# Mutating a nanobody against ribosomal protein bS6

The target was small ribosomal subunit protein bS6 from a Bacteroidota bacterium: MPRLDPVNQYEVTQIWPPDLSPEEYKTYLEEFNTFLTQNGAEIVNQEVWGLRRLAYPIAKRESGYYVYTEFRSPASFLGQLRRYLQLRSYVLRELIVKLDKHAVEFNRRRQEKLRNQTPSQV

The starting nanobody was: EVKLVESGGGLVQPGGSLRLSCAASGSISIIKALGWYRQTPGKQRDLVADIDTDGYIKYGDSVKGRFTISRDNTKNTVYLQMNSLKPEDTAVYYCYGLDRLLIEYWGQGTQVTVSS

Predicted starting complex, target first:
Amino acid sequence: MPRLDPVNQYEVTQIWPPDLSPEEYKTYLEEFNTFLTQNGAEIVNQEVWGLRRLAYPIAKRESGYYVYTEFRSPASFLGQLRRYLQLRSYVLRELIVKLDKHAVEFNRRRQEKLRNQTPSQV
Amino acid sequence: EVKLVESGGGLVQPGGSLRLSCAASGSISIIKALGWYRQTPGKQRDLVADIDTDGYIKYGDSVKGRFTISRDNTKNTVYLQMNSLKPEDTAVYYCYGLDRLLIEYWGQGTQVTVSS
């Protein structure tokens, strides 16, 4: 009989190199999203923040390409996610944070406000 | 504002040990990982170790097995126990923190020198 772990909500923020091709960014994002969904995670929200200047260089780069993903999964998935990210040389930095119930509700309300507004250029 | 203050650096003989401390103060709730980088003159800062709020630990390859990071959440302090020190461990050691957006916060650094 399968045993179900409690599902939590997490966010993962990644920095990728600023000099990948548009096709590479698209492919890597699709691979990441597929990895999540094939391993029982549910993507709740994803925001590509794009190129941003870094306060300190990472791997001799002064900019990075930021990808932000909120997802739901059992805590047991996190080991697989960390290994996935660590094995990809194009992931320059990553951080996984467990969201508490207040952060989850705050993010949900923010997403609803953004959905109901005219899209803005970033 | 986040403030990070290092202590515990100094001069030690090869094979010796030191324990570094980093106390975090200010808006510390935004910090989701705390740890240590080190830098020798003319080189980039290299990861030594960090620990996140879930207790997940990363080490740099050159220090695995010799250094141990730990955290005291009641004092918002991380420690770096450095054993079996070698001359190549000589560097300025920086406490650093990451917020959820991967913005980096740095201490002023503490010198560790390993020599006879």
């Amino acid at each position: 009989m399968p045993r179900l772990d409690p599902v939590n909500q997490y966010e993962v923020t990644q920095i990728w190199p600023p000099d990948l091709s548009p096709e590479e960014y698209k492919t890597y994002l699709e691979e990441f999203n597929t990895f999540l969904t094939q391993n029982g995670a549910e993507i709740v929200n994803q925001e590509v923040w794009g190129l941003r200047r870094l306060a300190y260089p990472i791997a001799k780069r002064e900019s990075g390409y930021y990808v932000y993903t909120e997802f739901r999964s059992p805590a047991s998935f996190l080991g697989q996610l960390r290994r996935y990210l660590q094995l990809r040389s194009y992931v320059l930095r990553e951080l996984i944070v467990k969201l508490d119930k207040h952060a989850v509700e705050f993010n949900r309300r923010r997403q609803e406000k953004l959905r109901n507004q005219t899209p803005s250029q970033v | 504002e986040v403030k990070l203050v290092e202590s515990g650096g100094g001069l030690v003989q090869p094979g010796g040990s030191l324990r570094l401390s980093c106390a975090a103060s200010g808006s510390i709730s935004i910090i989701k990982a705390l740890g240590w980088y080190r830098q020798t003159p003319g080189k980039q800062r290299d990861l030594v170790a960090d620990i996140d709020t879930d207790g997940y630990i990363k080490y740099g390859d050159s220090v695995k097995g010799r250094f141990t990071i730990s955290r005291d959440n009641t004092k918002n302090t991380v420690y770096l126990q450095m054993n079996s020190l070698k001359p190549e461990d000589t560097a300025v050691y920086y406490c650093y923190g990451l917020d959820r957006l991967l913005i980096e916060y740095w201490g002023q650094g503490t010198q560790v020198t390993v020599s006879s």

The site lay mainly on the target's strands, where hydrophobic Ile15, Trp49, Leu95 and Val97 mingled with charged Glu11, Arg93 and Glu94. Helical Arg82 and Gln86 and a loop around Tyr56 extended it. Residues are numbered sequentially along each chain, without an antibody numbering scheme, and all mutations were in the nanobody. None of these nanobodies was made or assayed, so every structure and outcome is a prediction.

1. The first candidate changed Tyr56 to Asp, Leu98 to Asp and Leu102 to His, and was predicted to bind worse than the start. Tyr56, in CDR2, had rested against target Arg82 and hydrogen-bonded to Gln86. In CDR3, both leucines had met target Leu95, with Leu102 also reaching Thr13, Gln14, Ile15 and Arg93. Polar replacements may have suited these surfaces poorly, but no reliable binding arrangement emerged to show it.

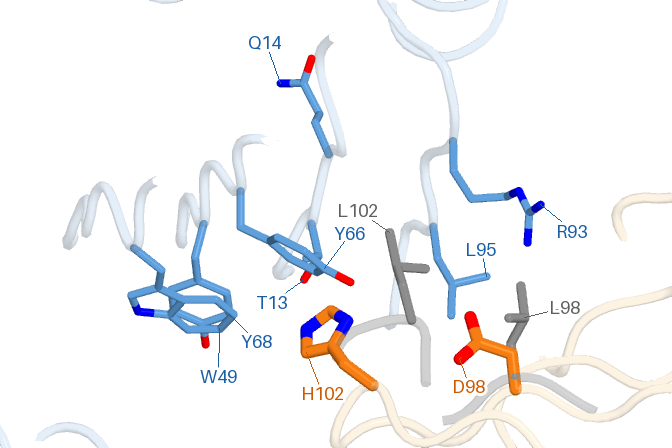
Leu102 to His and Leu98 to Asp, overlaid on the earlier pose near target Thr13, Arg93 and Leu95, with old side chains gray, new ones orange and target residues blue. Each close-up shows one of several predicted models, with close polar atoms joined by dashes; a bond that most other predictions lack is treated as absent in the text.

2. With Asp52 to Trp, Leu98 to Gln and Leu102 to Phe, the modelled interaction got weaker. Asp52, in CDR2, had formed a salt bridge with target Arg82, which neutral tryptophan cannot make. Both leucines beside target Leu95 changed too, and the docking was uncertain, so the cause could not be singled out.

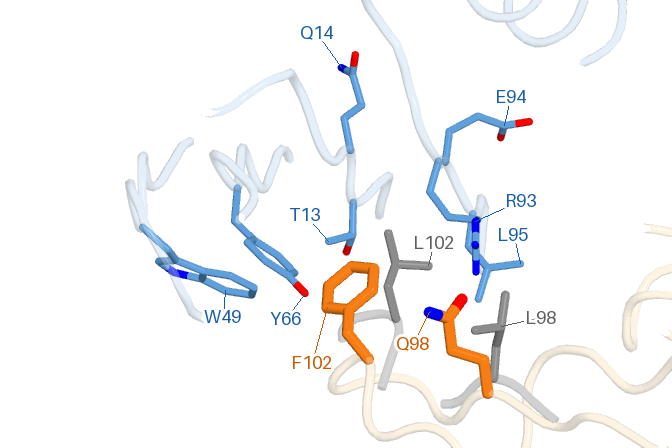
Leu102 to Phe and Leu98 to Gln, overlaid on the earlier pose near target Arg93 and Leu95.

3. Changing Leu98 to Val, Arg100 to Ser and Leu102 to Phe made the nanobody less likely to bind, by the model. Arg100, in CDR3, had paired with target Glu11, hydrogen-bonded to Tyr68 and made a backbone hydrogen bond with Thr13. Serine lacks arginine's charge and reach, one possible reason this triple mutant found no dependable position.

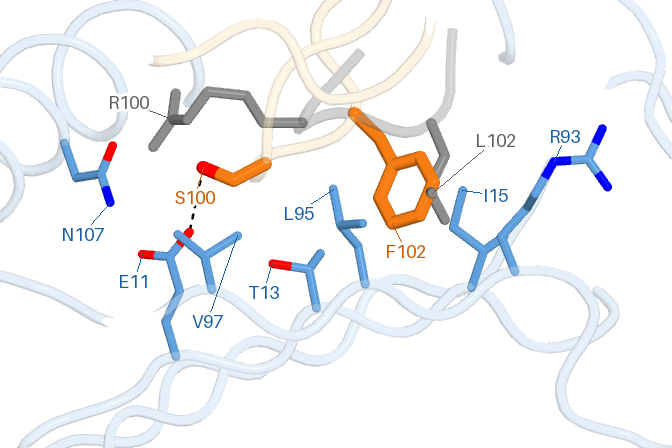
Leu102 to Phe and Arg100 to Ser, with target Glu11, Thr13 and Leu95.

4. Leu102 to Asn, alone, was predicted to destabilize the complex. Asparagine is close to leucine in size but polar, and the candidate could not be placed with confidence. This suggested that the patch around target Ile15 and Leu95 needed a nonpolar partner, since burying an amide is costly without compensating hydrogen bonds.

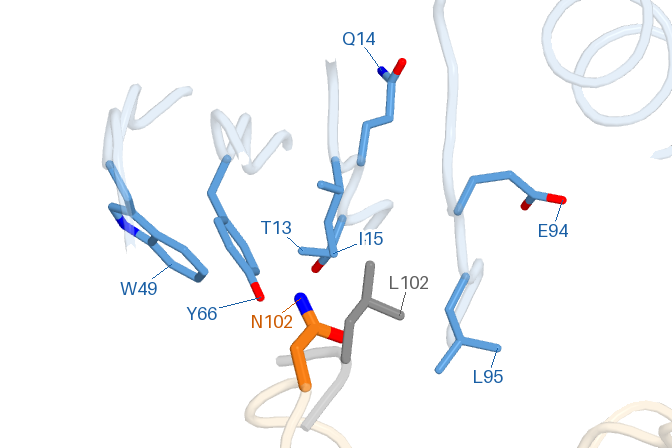
Leu102 to Asn, overlaid on the earlier pose near target Thr13, Ile15 and Leu95.

5. A candidate combining Tyr56 to Asp, Leu98 to Met and Leu102 to Lys was predicted to bind worse. Methionine kept position 98 hydrophobic, but the ring against target Arg82 was gone, and lysine brought a charge to the Leu95 patch. Its new contacts could not be established.

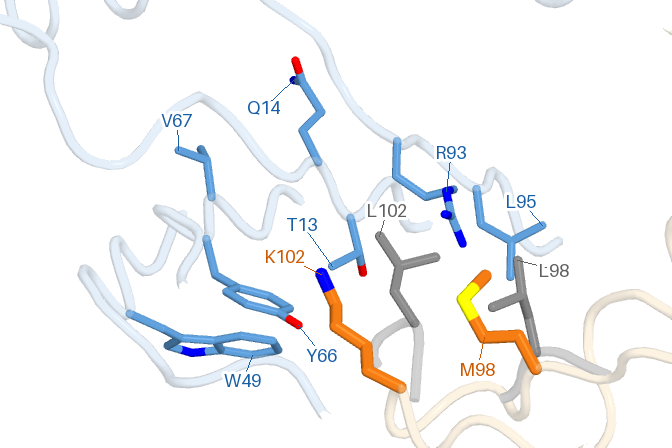
Leu102 to Lys and Leu98 to Met, overlaid on the earlier pose near target Arg93 and Leu95.

6. The modelled interaction weakened with Tyr56 to Asn, Arg100 to Lys and Leu102 to Ile, and the binding geometry was unresolved. The last two mutations look conservative, yet lysine offers fewer hydrogen bonds than arginine near target Glu11, and isoleucine branches closer to the backbone than leucine. Either difference, or the lost tyrosine, could have mattered.

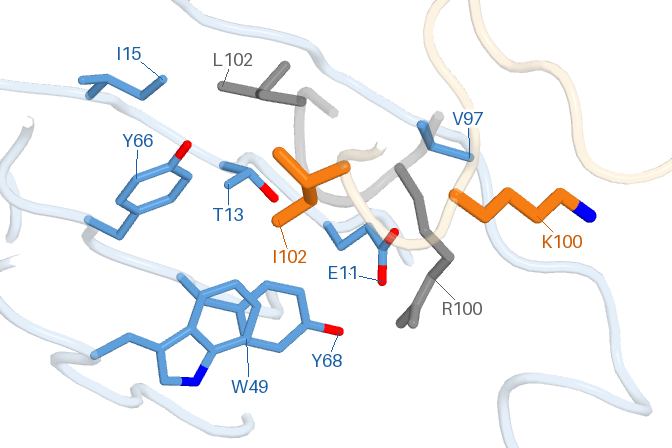
Leu102 to Ile and Arg100 to Lys, overlaid on the earlier pose near target Glu11, Thr13 and Ile15.

7. Asp54 to Tyr, Lys58 to Leu and Leu102 to Tyr gave a candidate less likely to bind, by the model. In CDR2, Asp54 had only grazed target Leu78, Arg82 and Lys98, whereas Lys58 had formed a salt bridge with Glu94. Losing that charge pair or crowding position 102 might explain why no clear fit appeared.

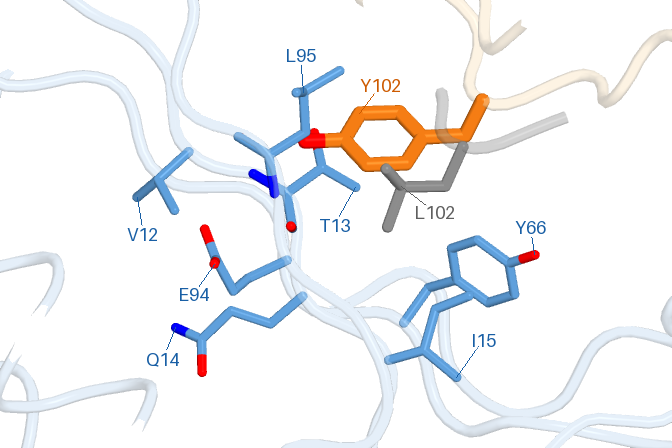
Leu102 to Tyr, overlaid on the earlier pose near target Ile15, Glu94 and Leu95.

8. Together, Tyr56 to Trp, Leu101 to Phe and Leu102 to Ser were predicted to destabilize the complex. Leu101 had lain against target Trp49, a reasonable neighbor for phenylalanine, but small, polar serine could hardly cover the surface that Leu102 had occupied. With the placement in doubt, neither new ring could be judged separately.

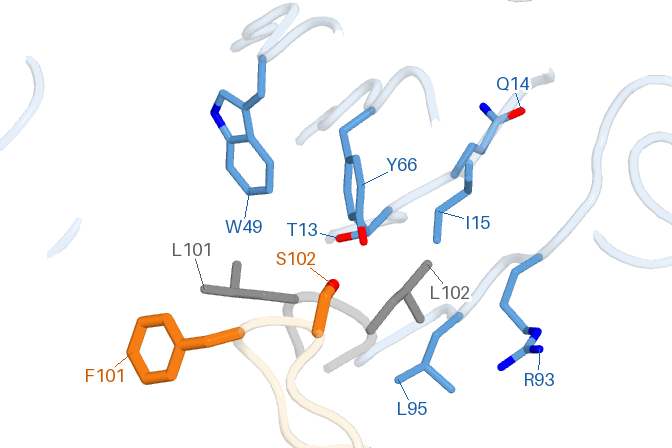
Leu102 to Ser and Leu101 to Phe, overlaid on the earlier pose near target Ile15, Trp49 and Leu95.

9. Tyr56 to Phe, Arg100 to Leu and Leu102 to Trp yielded a nanobody predicted to bind worse. Leucine could not keep the salt bridge to target Glu11, and tryptophan may have been too bulky beside Ile15 and Leu95. No trustworthy complex was obtained, and the start remained the best design so far.

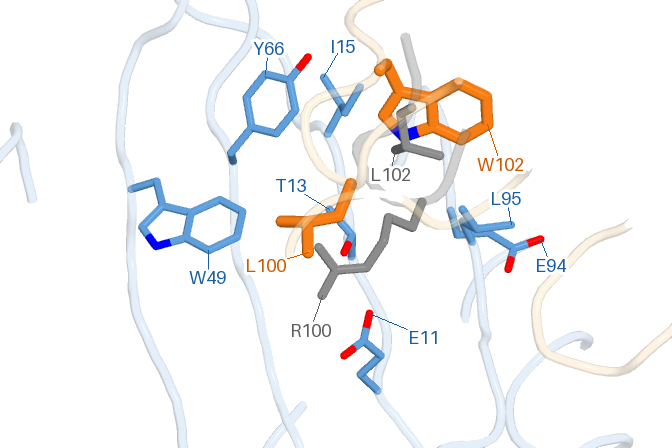
Leu102 to Trp and Arg100 to Leu, with target Glu11, Ile15 and Leu95.

10. With Ile28 to Val, Asp54 to Gly and Ile103 to Glu, the modelled interaction got much stronger, and all three mutations were carried forward. Positions 28, in CDR1, and 103, in CDR3, had no lasting target contact before or after, and glycine gave up Asp54's faint ones. The contacts therefore did not explain the gain, although altered loop conformations might have contributed.

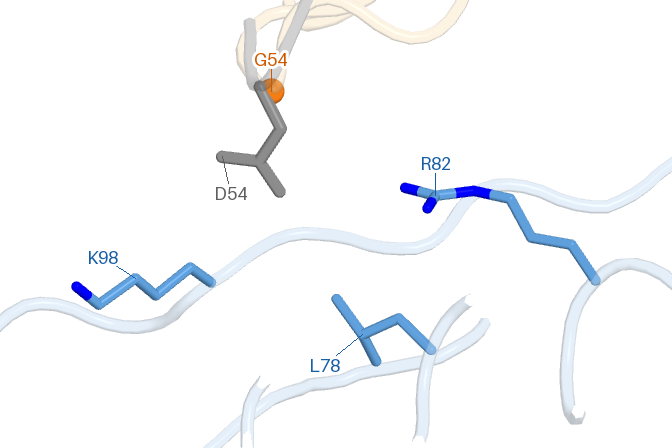
Asp54 to Gly, with target Leu78, Arg82 and Lys98.

11. Leu102 to Pro was predicted to bind far worse than the new best design so far, in which the leucine met target Thr13, Ile15 and Leu95. Proline is nonpolar but short, restricts the backbone and lacks an amide hydrogen. The uncertain docking suggested that hydrophobicity without the right shape was not enough here.

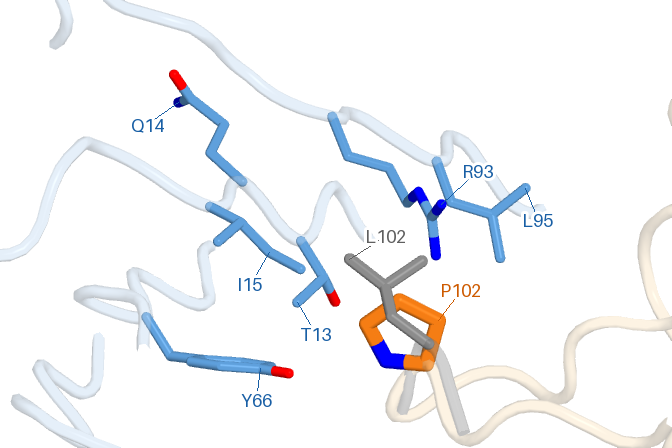
Leu102 to Pro, with target Thr13, Ile15 and Leu95.

12. Leu101 to Ile was predicted to stabilize the complex and was kept. Both side chains lay against target Trp49, so no new partner accounted for the improvement. Isoleucine's different branching may have fitted the indole ring better.

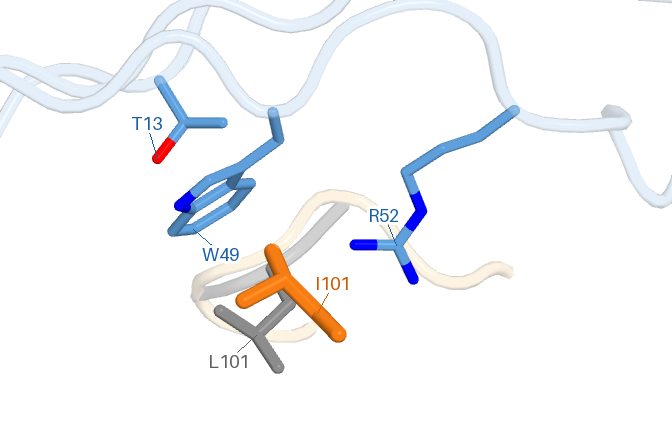
Leu101 to Ile, with target Thr13, Trp49 and Arg52.

13. The next candidate returned Gly54 to Asp and changed Leu98 to Ala and Ile101 to Tyr. It was more likely to bind, by the model, and became the best design so far. Tyr101 kept target Trp49 and added Tyr68, plausibly a good aromatic match. Ala98 lost the contact that leucine had by then made with target Arg93, while Asp54 only brushed Arg82. In the framework, Tyr37 came to rest against target Arg93, Gln39 hydrogen-bonded to target Tyr56, and Gln44 bonded to the backbone of target Ala59. No single mutation could be credited.

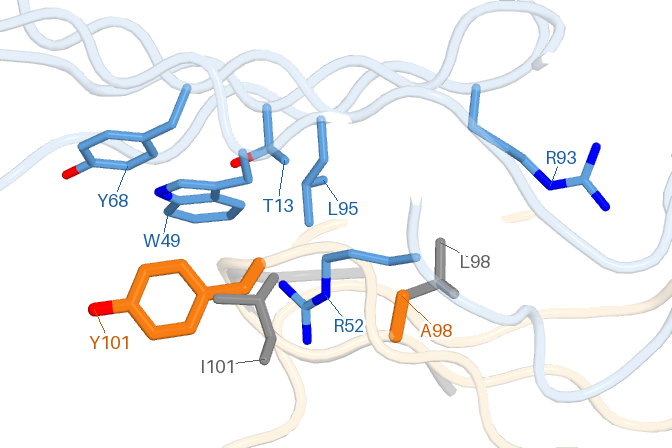
Ile101 to Tyr and Leu98 to Ala, with target Trp49, Tyr68 and Arg93.

14. Asp52 to Leu, Tyr101 to His and Glu104 to Asn made the modelled interaction much weaker, leaving no convincing arrangement. Asp52 and CDR3's Glu104 had formed salt bridges with target Arg82 and Arg93, respectively, and both replacements were neutral. Histidine also offered target Trp49 and Tyr68 a smaller, more polar ring. These losses may have added up.

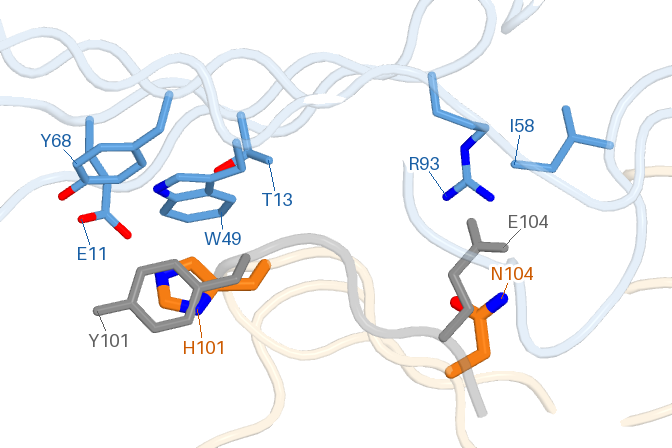
Tyr101 to His and Glu104 to Asn, with target Trp49, Tyr68 and Arg93.

15. A nanobody carrying Lys58 to Glu, Asp99 to Asn and Leu102 to Lys was far less likely to bind, by the model, and its position was undetermined. Asp99 had only skimmed target Leu95, so the other mutations were likelier causes. Glutamate would repel target Glu94, and lysine replaced a leucine that now lay along target Thr13 to Ile15 and Arg93 to Leu95, with a backbone hydrogen bond to Tyr66.

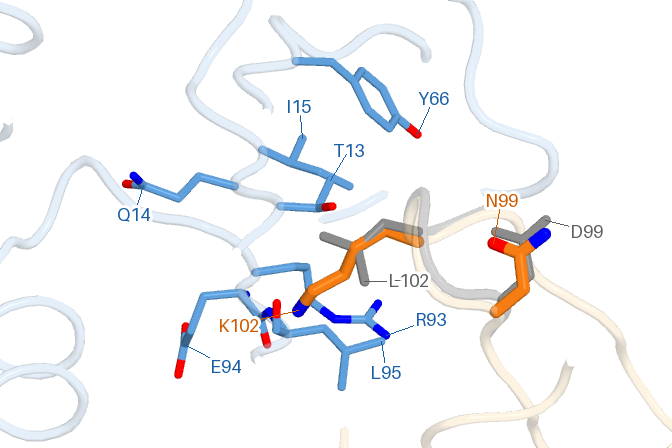
Leu102 to Lys and Asp99 to Asn, with target Ile15, Tyr66 and Leu95.

16. Tyr56 to Phe left predicted binding about the same, and tyrosine was retained. The ring still met target Arg82, but the hydrogen bond to Gln86 disappeared, as did Glu104's packing against target Arg93. The hydroxyl thus appeared to contribute little.

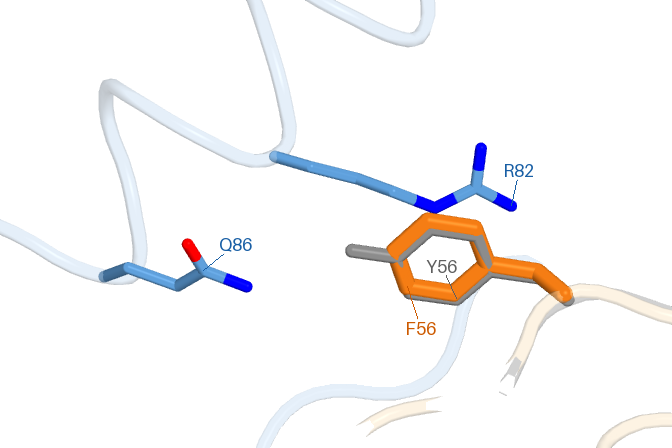
Tyr56 to Phe, with target Arg82 and Gln86.

17. Arg100 to Tyr was predicted to destabilize the complex greatly. Arginine had made a salt bridge with target Glu11, a backbone hydrogen bond with Thr13 and, in this design, a hydrogen bond with Asn107. The mutant had no reliable placement, suggesting that a rigid, neutral ring could not replace the long, charged side chain.

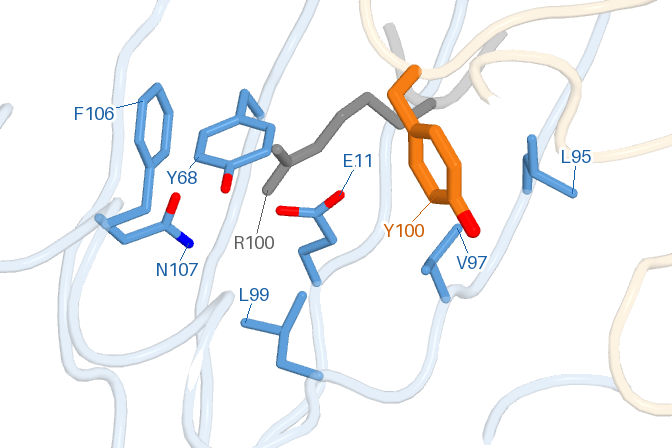
Arg100 to Tyr, overlaid on the earlier pose near target Glu11, Tyr68 and Asn107.

Candidate 13 was the best overall, with a confidently modelled interface, and was predicted to bind far better than the start. It carried Ile28 to Val, Leu98 to Ala, Leu101 to Tyr and Ile103 to Glu: EVKLVESGGGLVQPGGSLRLSCAASGSVSIIKALGWYRQTPGKQRDLVADIDTDGYIKYGDSVKGRFTISRDNTKNTVYLQMNSLKPEDTAVYYCYGADRYLEEYWGQGTQVTVSS

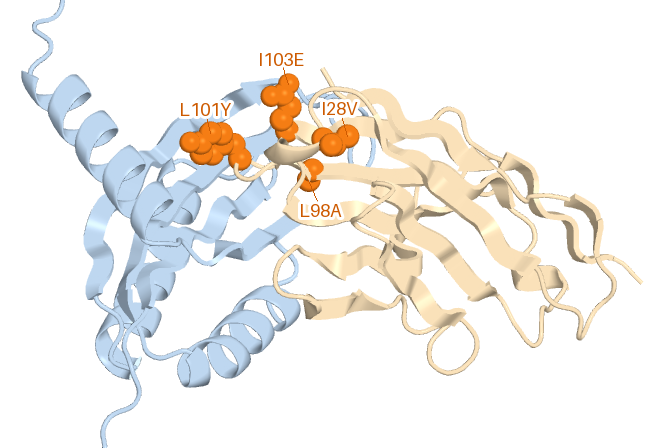
The final complex, with the target pale blue, the nanobody pale orange and side chains differing from the start as orange spheres.

Against this target, the predictions favor a CDR3 with leucine at 102 to cover target Ile15 and Leu95, and arginine at 100 to pair with Glu11. Position 101 favors a hydrophobic or aromatic partner for target Trp49, with tyrosine also reaching Tyr68. Around this center, they favor keeping nanobody Asp52, Lys58 and Glu104 opposite target Arg82, Glu94 and Arg93, although these were changed only alongside other mutations. Tyrosine or phenylalanine serves at 56, and position 98 can be small. The changes to avoid are replacing Leu102 or Arg100 and, less certainly, removing or reversing those surrounding charges.